Interviewer: The target is a DUF6894 domain-containing protein from Aurantimonas.

Target sequence: MARFFFNLHDGVDLPDNVGSEHSDMAGVRGEAVAFLTERVRGNLLDKKDHAAWLLSVTDESKNTVLTLTFSAALQVTSEGLGA

Starting antibody Fv, each chain numbered sequentially: VH: DVQLQESGPGLVKPSQSLSLTCTVTGYSILSFRYLNWIRQFPGNKLEWMGYIYSSGNTYYNPSLKSRISITRDTSKNQFFLQLNSVTTEDTATYYCAIEDYGKSYWGQGTLVTVSA VL: DIVLTQSPTIMSVSPGEKVTLTCSASSSVSDDGLYWYQQKPGSSPKVWIYSASNLASGVPARFSGSGSGTSYSLTISSMEAEDAASYFCLQNYHRPWTFGGGTKLELK

Predicted starting complex, target first:
């Protein structure tokens, strides 16, 4: 088991100073994807038309072991309801 | 904006289970990384009980390990504490709290008394 | 477990005086995980300083935090009546998260 830190940048740095323990990179990857997926749902539902995020996973020595980037833009059109 | 409110019984008998609900309003609980339960004993000592992380994984204080369970219901925007086999030493004010790199939201706290 | 020691338990300070509250850890803690909370009677704790030196929103500029490793402090440059409260340090670098025993700051 080793500790990994899931740092977020969404225009502002949001370091993770707590982290979580994982036995392999599959666990690290699974945690990173679950975190990003849930945050995307929360952010897009909270009145944001776009999101751009960098998730940087570091080990205890501050080496980056995984990065995920995500960007999305939401544009609402009114034509589906009127026609 | 974000508000947390604890709810549950204020009196629990020894050997029973303590169950508390934290209701969160203003934002989705999935937008926060660490959803905590913290208690404060008579005499003001604070103890971190555990948290549920945004992925759903839980982390508990080893002092409570076999007795504690933290869960959530994302559809109700709530998270829960269960503490089994309570004794009078579990009498405390219980807080639900979000603590994430300077973002801090605490409930008002609920006193739970364990008494025969 | 990391033990955080705050001494003294009670400190009385005159208005306008400089205040220094200390928090000592039993082993080294990352300053990123060192927090300070203010608590007044009847209220929940409020984050006051996060990551050792960053003031939480709404905290007056007379407060500052410093330290590293095993030794941390919270300083009030000039004591005001509203600063009378209990102050707790927290470390969240090692699980379990642990709090200091607190220092009650009183106005003389």
């Amino acid at each position: 088991m080793a500790r990994f830190f899931f740092n977020l940048h969404d225009g502002v740095d949001l370091p993770d100073n707590v982290g979580s323990e994982h036995s392999d990179m599959a666990g690290v990857r699974g945690e990173a994807v679950a975190f990003l997926t849930e945050r995307v749902r929360g952010n897009l539902l909270d009145k944001k038309d776009h999101a751009a995020w960098l998730l940087s996973v570091t080990d205890e020595s501050k080496n980056t072991v995984l990065t995920l980037t995500f960007s999305a833009a939401l544009q609402v059109t009114s034509e589906g309801l009127g026609a | 904006d974000v508000q947390l409110q604890e709810s549950g019984p204020g009196l629990v008998k020894p050997s029973q289970s303590l169950s508390l609900t934290c209701t969160v309003t203003g934002y989705s609980i999935l937008s926060f990384r660490y959803l905590n339960w913290i208690r404060q004993f008579p005499g003001n000592k604070l103890e971190w009980m555990g948290y549920i992380y945004s992925s759903g994984n839980t982390y508990y204080n080893p002092s409570l390990k076999s007795r504690i369970s933290i869960t959530r219901d994302t559809s109700k925007n709530q998270f829960f504490l269960q503490l089994n086999s309570v004794t009078t030493e579990d009498t405390a004010t219980y807080y639900c709290a979000i603590e994430d790199y300077g973002k801090s939201y605490w409930g008002q706290g609920t006193l739970v008394t364990v008494s025969a | 477990d990391i033990v955080l020691t705050q001494s003294p338990t009670i400190m009385s300070v005159s208005p306008g005086e400089k205040v220094t509250l200390t928090c000592s850890a039993s082993s080294s803690v990352s300053d990123d995980g060192l927090y300070w909370y203010q608590q007044k009677p009847g209220s929940s704790p409020k984050v006051w300083i996060y990551s050792a030196s960053n003031l939480a929103s709404g905290v007056p500029a007379r407060f500052s935090g410093s330290g590293s490793g095993t030794s941390y402090s919270l300083t009030i440059s000039s004591m005001e009546a509203e600063d009378a409260a209990s102050y707790f340090c927290l470390q969240n670098y090692h699980r379990p998260w642990t709090f200091g025993g607190g220092t009650k700051l009183e106005l003389k």

Designer: All structures and changes in binding here are predictions, not measurements.

Interviewer: Step one makes H:Tyr27Asp, H:Tyr59Asn and L:Arg95Gln, with H: and L: marking heavy and light chains and target residues unprefixed. What do the old residues touch?

Designer: H:Tyr27 grazes Asp46 and H:Tyr59 rests on Ser20. L:Arg95 salt-bridges Glu21 and hydrogen-bonds the Gly19 backbone, but lies near positive Arg3. The edits are predicted to be harmless but no better, so the parent, our running best, stays. Those bonds go and H:Asp27 sits near negative Asp46, perhaps offset by relieving the repulsion with Arg3.

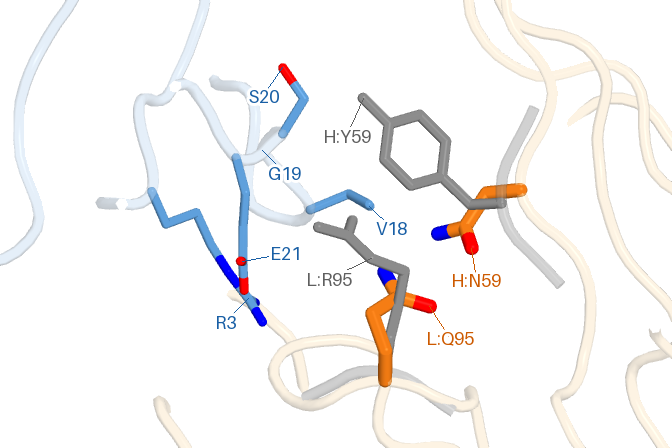
L:Arg95Gln and H:Tyr59Asn near Arg3 and Val18 to Glu21, with old side chains gray, new ones orange and target residues blue. Dashes in these pictures mark polar contacts in a single prediction; only those that persist from model to model count as bonds in the text.

Interviewer: What about H:Leu30Phe, H:Arg33Pro, L:Asp32Asn and L:Tyr35Asn?

Designer: H:Leu30 contacts Glu38, and both light-chain residues meet Asn17. H:Arg33 hydrogen-bonds the backbone of Phe6, Leu14 and Pro15. The set is predicted to impair binding severely, leaving no reliable pose. Proline cannot donate those bonds, though any of the edits could contribute.

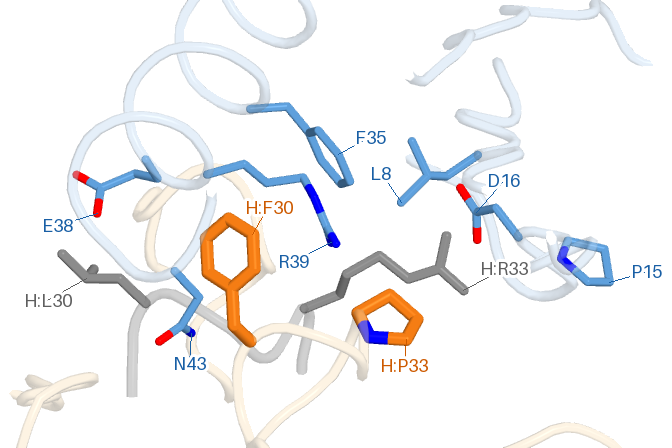
H:Arg33Pro and H:Leu30Phe with Pro15, Asp16, Phe35 and Glu38.

Interviewer: And H:Arg33Ala alone?

Designer: Besides its backbone bonds, the arginine lies against Leu14, Asp16 and Phe35. Trimming it is predicted to be harmful, and the pose becomes uncertain. Its reach and hydrogen-bond donors probably anchor this loop.

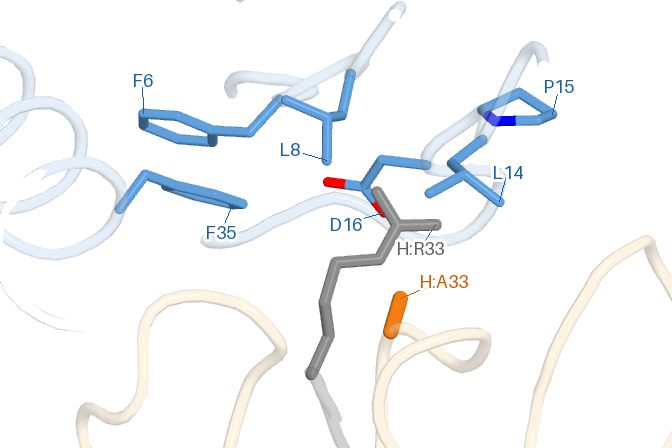
H:Arg33Ala with Phe6, Leu14, Pro15, Asp16 and Phe35.

Interviewer: Next come H:Ser31Gln and H:Tyr34His, in CDR-H1.

Designer: H:Ser31 bonds to Arg39 through its backbone, while H:Tyr34 bonds to Asp16 and touches Val18. The pair is predicted to boost binding and becomes the parent. The pose shifts: H:Gln31 meets Glu38, H:His34 bonds to the Gly19 backbone, and H:Arg33 trades its backbone bonds for an Asp16 salt bridge. That rearrangement may explain the gain.

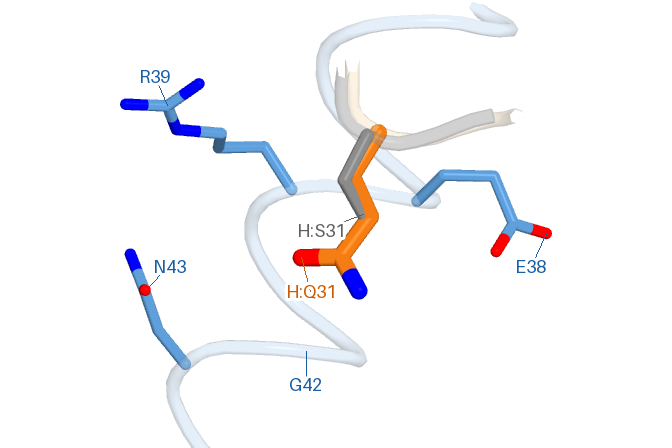
H:Ser31Gln near Glu38 and Arg39, with the old binder laid onto the new pose.

Interviewer: What does H:Ser28Phe do?

Designer: The serine only brushes Glu38. This edit is predicted to improve binding and is carried forward. The ring lies against Arg41 and Leu45, probably burying nonpolar helix surface that serine cannot reach.

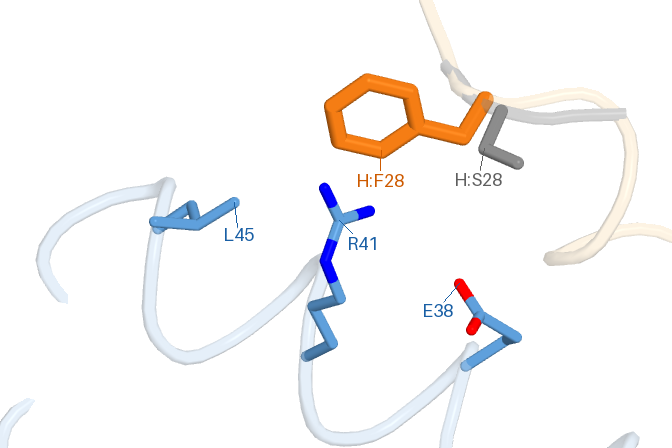
H:Ser28Phe with Glu38, Arg41 and Leu45.

Interviewer: How about H:Asn57Ala?

Designer: This CDR-H2 asparagine just skims His22. Replacing it is predicted to diminish binding. Alanine has no lasting contact, and H:Tyr51 loses a bond to Glu21, so the asparagine may help position its neighbours.

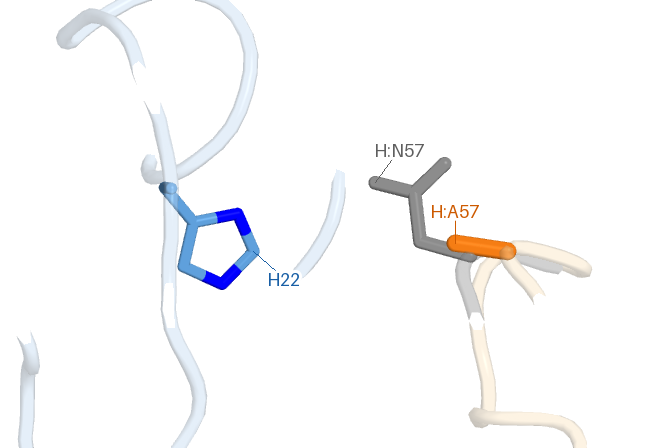
H:Asn57Ala beside His22.

Interviewer: Then H:Phe28Ile with H:Tyr53Phe?

Designer: H:Phe28 covers Arg41 and Leu45, while H:Tyr53 contacts Ser20 and His22 and bonds to the Glu21 backbone. A large loss of binding is predicted. Isoleucine only grazes Gly42, and H:Phe53 keeps just Ser20. Shorter reach and the missing hydroxyl could both matter.

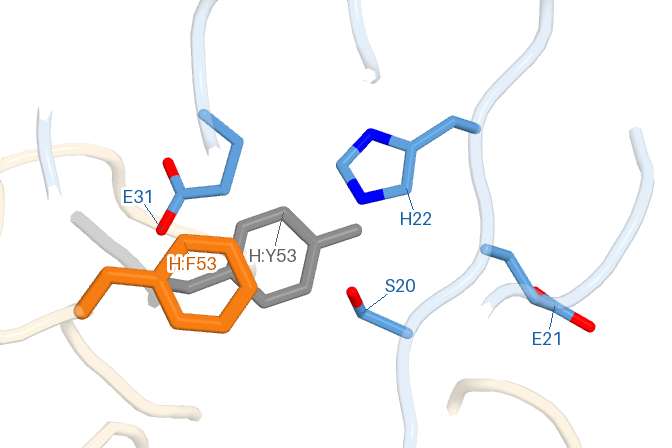
H:Tyr53Phe with Ser20, Glu21, His22 and Glu31.

Interviewer: What happens with H:Tyr101Arg in CDR-H3?

Designer: The tyrosine bonds to the Phe6 backbone and nestles among Leu8, Leu14, Pro15, Asp16, Phe35 and Arg39. The edit is predicted to be very harmful, with no dependable pose. This largely nonpolar pocket probably suits a ring far better than a flexible charge.

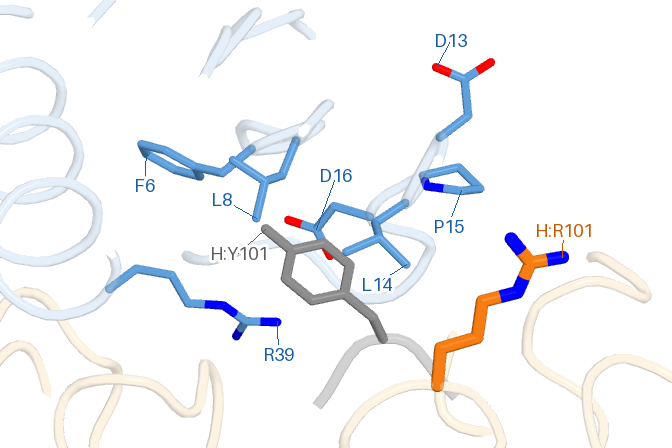
H:Tyr101Arg laid onto the parent's pose, with Phe6, Leu8, Leu14, Pro15 and Arg39.

Interviewer: Now H:Leu30Phe, H:Arg33Gly, H:Tyr53Met and L:Arg95Ala.

Designer: H:Leu30 touches Glu38, H:Arg33 pairs with Asp16 and Glu31, and H:Tyr53 and L:Arg95 both engage Glu21. Together the edits are predicted to diminish binding sharply, and no trustworthy pose emerges. Losing H:Arg33 is a likely contributor, given the alanine result.

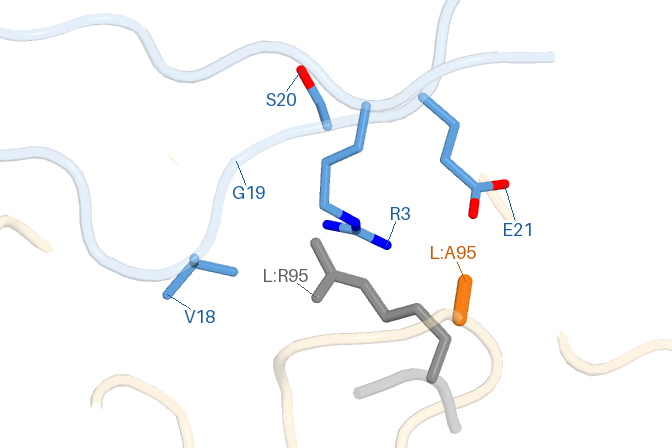
L:Arg95Ala with Arg3 and Val18 to Glu21.

Interviewer: And H:Asp100Glu with L:Arg95Glu?

Designer: H:Asp100 salt-bridges Arg39, as L:Arg95 does Glu21. Binding is predicted to be greatly impaired, and the pose is unresolved. L:Glu95 might repel Glu21, or the longer H:Glu100 might misplace its charge; this step cannot separate them.

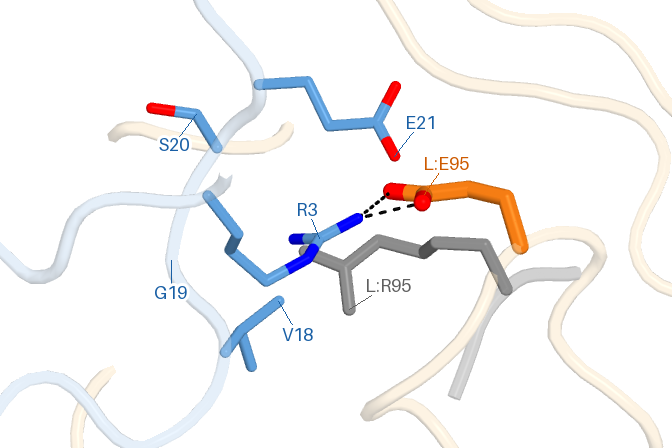
L:Arg95Glu with Arg3 and Val18 to Glu21.

Interviewer: What of H:Phe32Arg, L:Asp32Arg and L:Tyr93Phe?

Designer: H:Phe32 brushes Phe35, L:Asp32 rests on Asn17, and L:Tyr93 contacts Phe5 and Arg3. The trio is predicted to be harmful. H:Arg32 gains a Glu31 salt bridge, L:Arg32 adds Phe5, and L:Phe93 keeps its contacts. However, H:Arg33 loses Phe6 and Ser20, so disturbing that anchor may outweigh the gains.

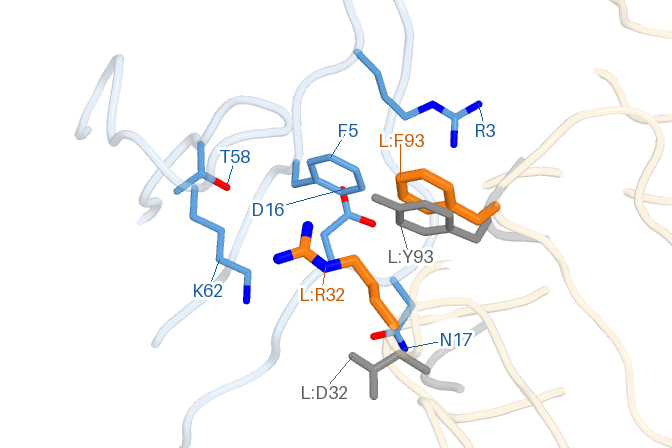
L:Asp32Arg and L:Tyr93Phe with Arg3, Phe5 and Asn17.

Interviewer: Does L:Asp32Glu change anything?

Designer: The aspartate lies against Asn17. Lengthening it is predicted to be harmless, without benefit, so the parent stands. Glutamate presumably matches it because charge and contact are preserved.

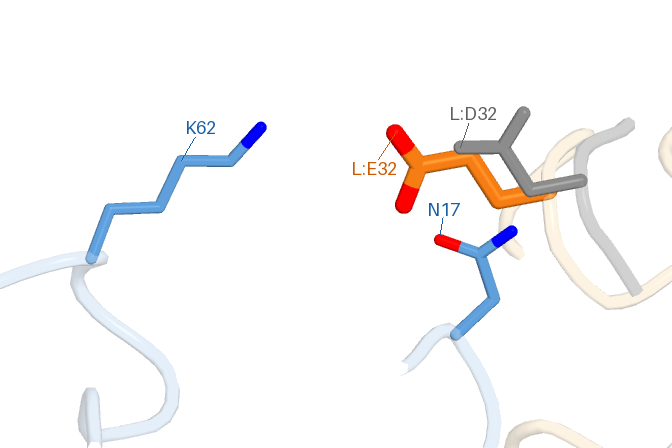
L:Asp32Glu with Asn17 and Lys62.

Interviewer: And H:Leu30Phe by itself?

Designer: The leucine sits on Glu38. This swap is predicted to impair binding. Phenylalanine adds Arg39 and Gly42, but H:Phe28 loses Arg41, and two bonds to Glu21 disappear. The extra bulk may push neighbours out of place.

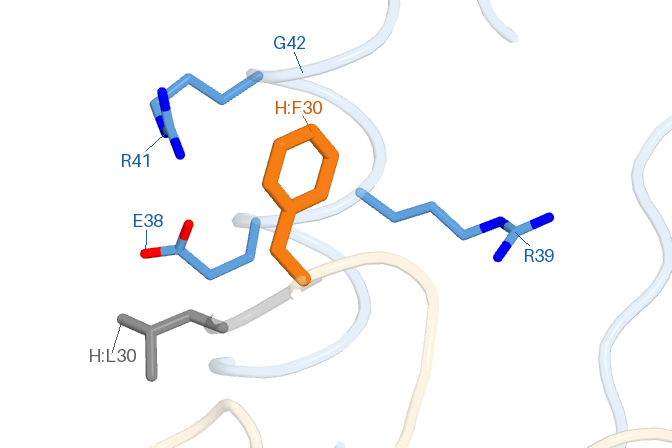
H:Leu30Phe with Glu38, Arg39, Arg41 and Gly42.

Interviewer: How does H:Tyr101Gln fare?

Designer: The tyrosine fills the pocket between Leu14 and Phe35. Glutamine is predicted to diminish binding. The pose shifts and it touches only Asn17, suggesting that a neutral polar side chain cannot replace the ring either.

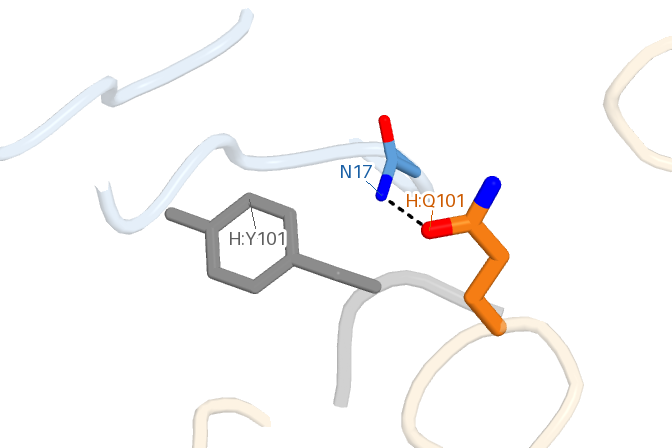
H:Tyr101Gln near Asn17, with the old binder laid onto the new pose.

Interviewer: Next are H:Leu30Ala, H:Tyr53Thr, L:Asp32Tyr and L:Arg95Ser.

Designer: The old residues meet Glu38, the Ser20 to His22 strand, Asn17, and Val18, Gly19 and Glu21, respectively. The combination is predicted to be helpful and becomes the parent. H:Ala30 and L:Tyr32 keep those contacts, H:Thr53 bonds to Glu31, and L:Ser95 bonds to both Arg3 and Glu21. Less crowding or repulsion could help, but no edit is isolated.

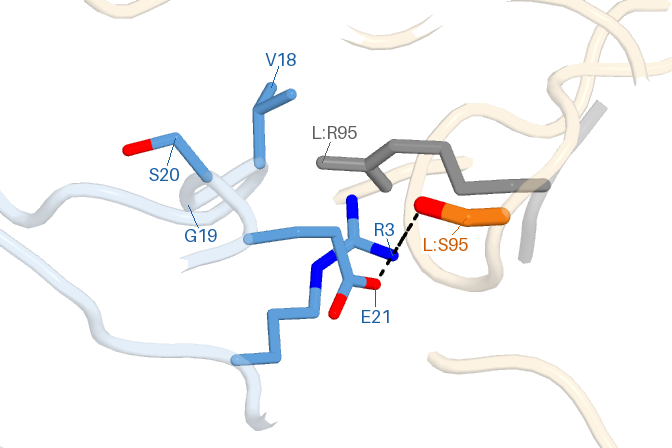
L:Arg95Ser with Arg3 and Val18 to Glu21.

Interviewer: What if H:Gln31Ser, H:Thr53Tyr and L:Ser95Arg restore the starting residues?

Designer: H:Gln31 contacts Glu38 and Arg39, H:Thr53 bonds to Glu31, and L:Ser95 links Arg3 and Glu21. The reversal is predicted to leave binding about level, so the parent stays. Serine keeps both helix contacts, while tyrosine and arginine regain Glu21. The earlier gains may therefore owe more to H:His34, and to H:Ala30 or L:Tyr32, though effects could cancel.

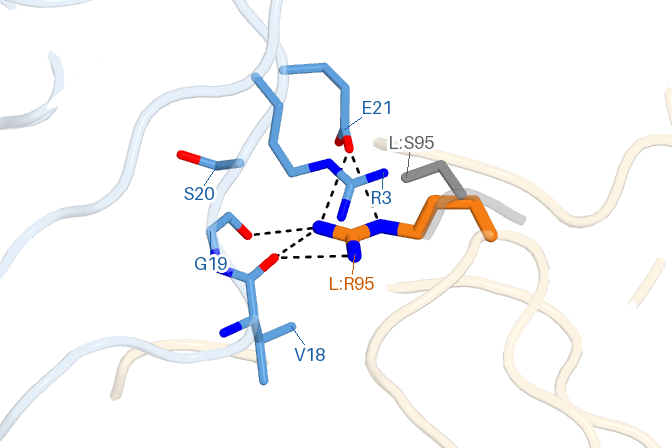
L:Ser95Arg with Arg3 and Val18 to Glu21.

Interviewer: And H:Gly56Ser, H:Tyr59Asn and L:Asn92Met?

Designer: H:Gly56 has no stable contact, H:Tyr59 leans on Glu21, and L:Asn92 bonds to Arg3 through its backbone. The set is predicted to boost binding and is kept. H:Ser56 stays clear of the target, H:Asn59 grazes Glu21, and L:Met92 settles against Val18. That nonpolar contact is a plausible cause, though never tested alone.

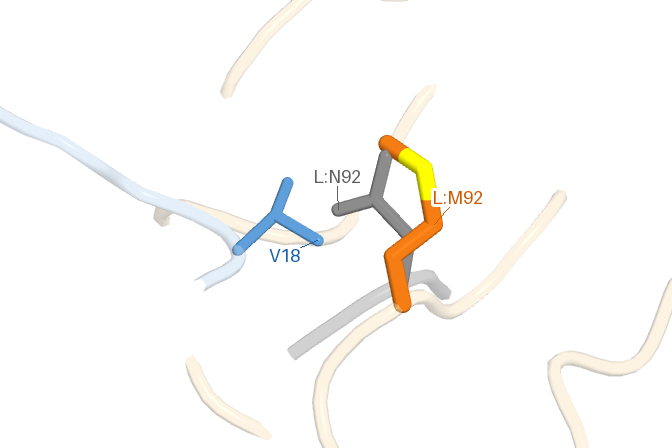
L:Asn92Met beside Val18.

Interviewer: Which design is best overall?

Designer: That one, with a confidently modelled interface and far better predicted binding than the start. It carries H:Ser28Phe, H:Leu30Ala, H:Ser31Gln, H:Tyr34His, H:Tyr53Thr, H:Gly56Ser, H:Tyr59Asn, L:Asp32Tyr, L:Asn92Met and L:Arg95Ser.

Its sequence: VH: DVQLQESGPGLVKPSQSLSLTCTVTGYFIAQFRHLNWIRQFPGNKLEWMGYITSSSNTNYNPSLKSRISITRDTSKNQFFLQLNSVTTEDTATYYCAIEDYGKSYWGQGTLVTVSA VL: DIVLTQSPTIMSVSPGEKVTLTCSASSSVSDYGLYWYQQKPGSSPKVWIYSASNLASGVPARFSGSGSGTSYSLTISSMEAEDAASYFCLQMYHSPWTFGGGTKLELK

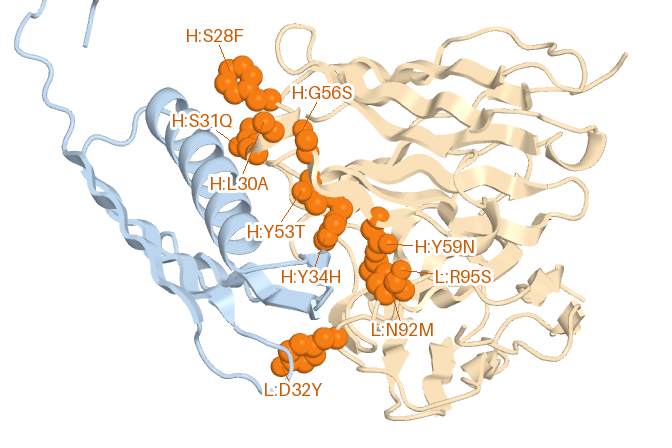
The final complex, with the target pale blue, the binder pale orange and side chains that differ from the start as orange spheres.

Interviewer: So what does this target want from a binder?

Designer: The predictions favor an aromatic H:Tyr101 in the pocket lined by Leu8, Leu14, Pro15 and Phe35, and a long, positive H:Arg33 reaching Asp16 and Glu31. Along the helix, they favor the H:Phe28 ring on Arg41 and Leu45, beside a smaller residue at heavy position 30. Polar H:Asn57 is worth keeping near His22.

Support is less direct for H:Asp100 opposite Arg39, H:His34 and L:Met92 around Val18, and a hydroxyl at heavy position 53. Light position 95 appears to accept serine, glutamine or arginine.

The predictions argue against shortening H:Arg33, replacing H:Tyr101 with arginine or glutamine, and placing phenylalanine at heavy position 30. They also caution against adding contacts that dislodge existing anchors.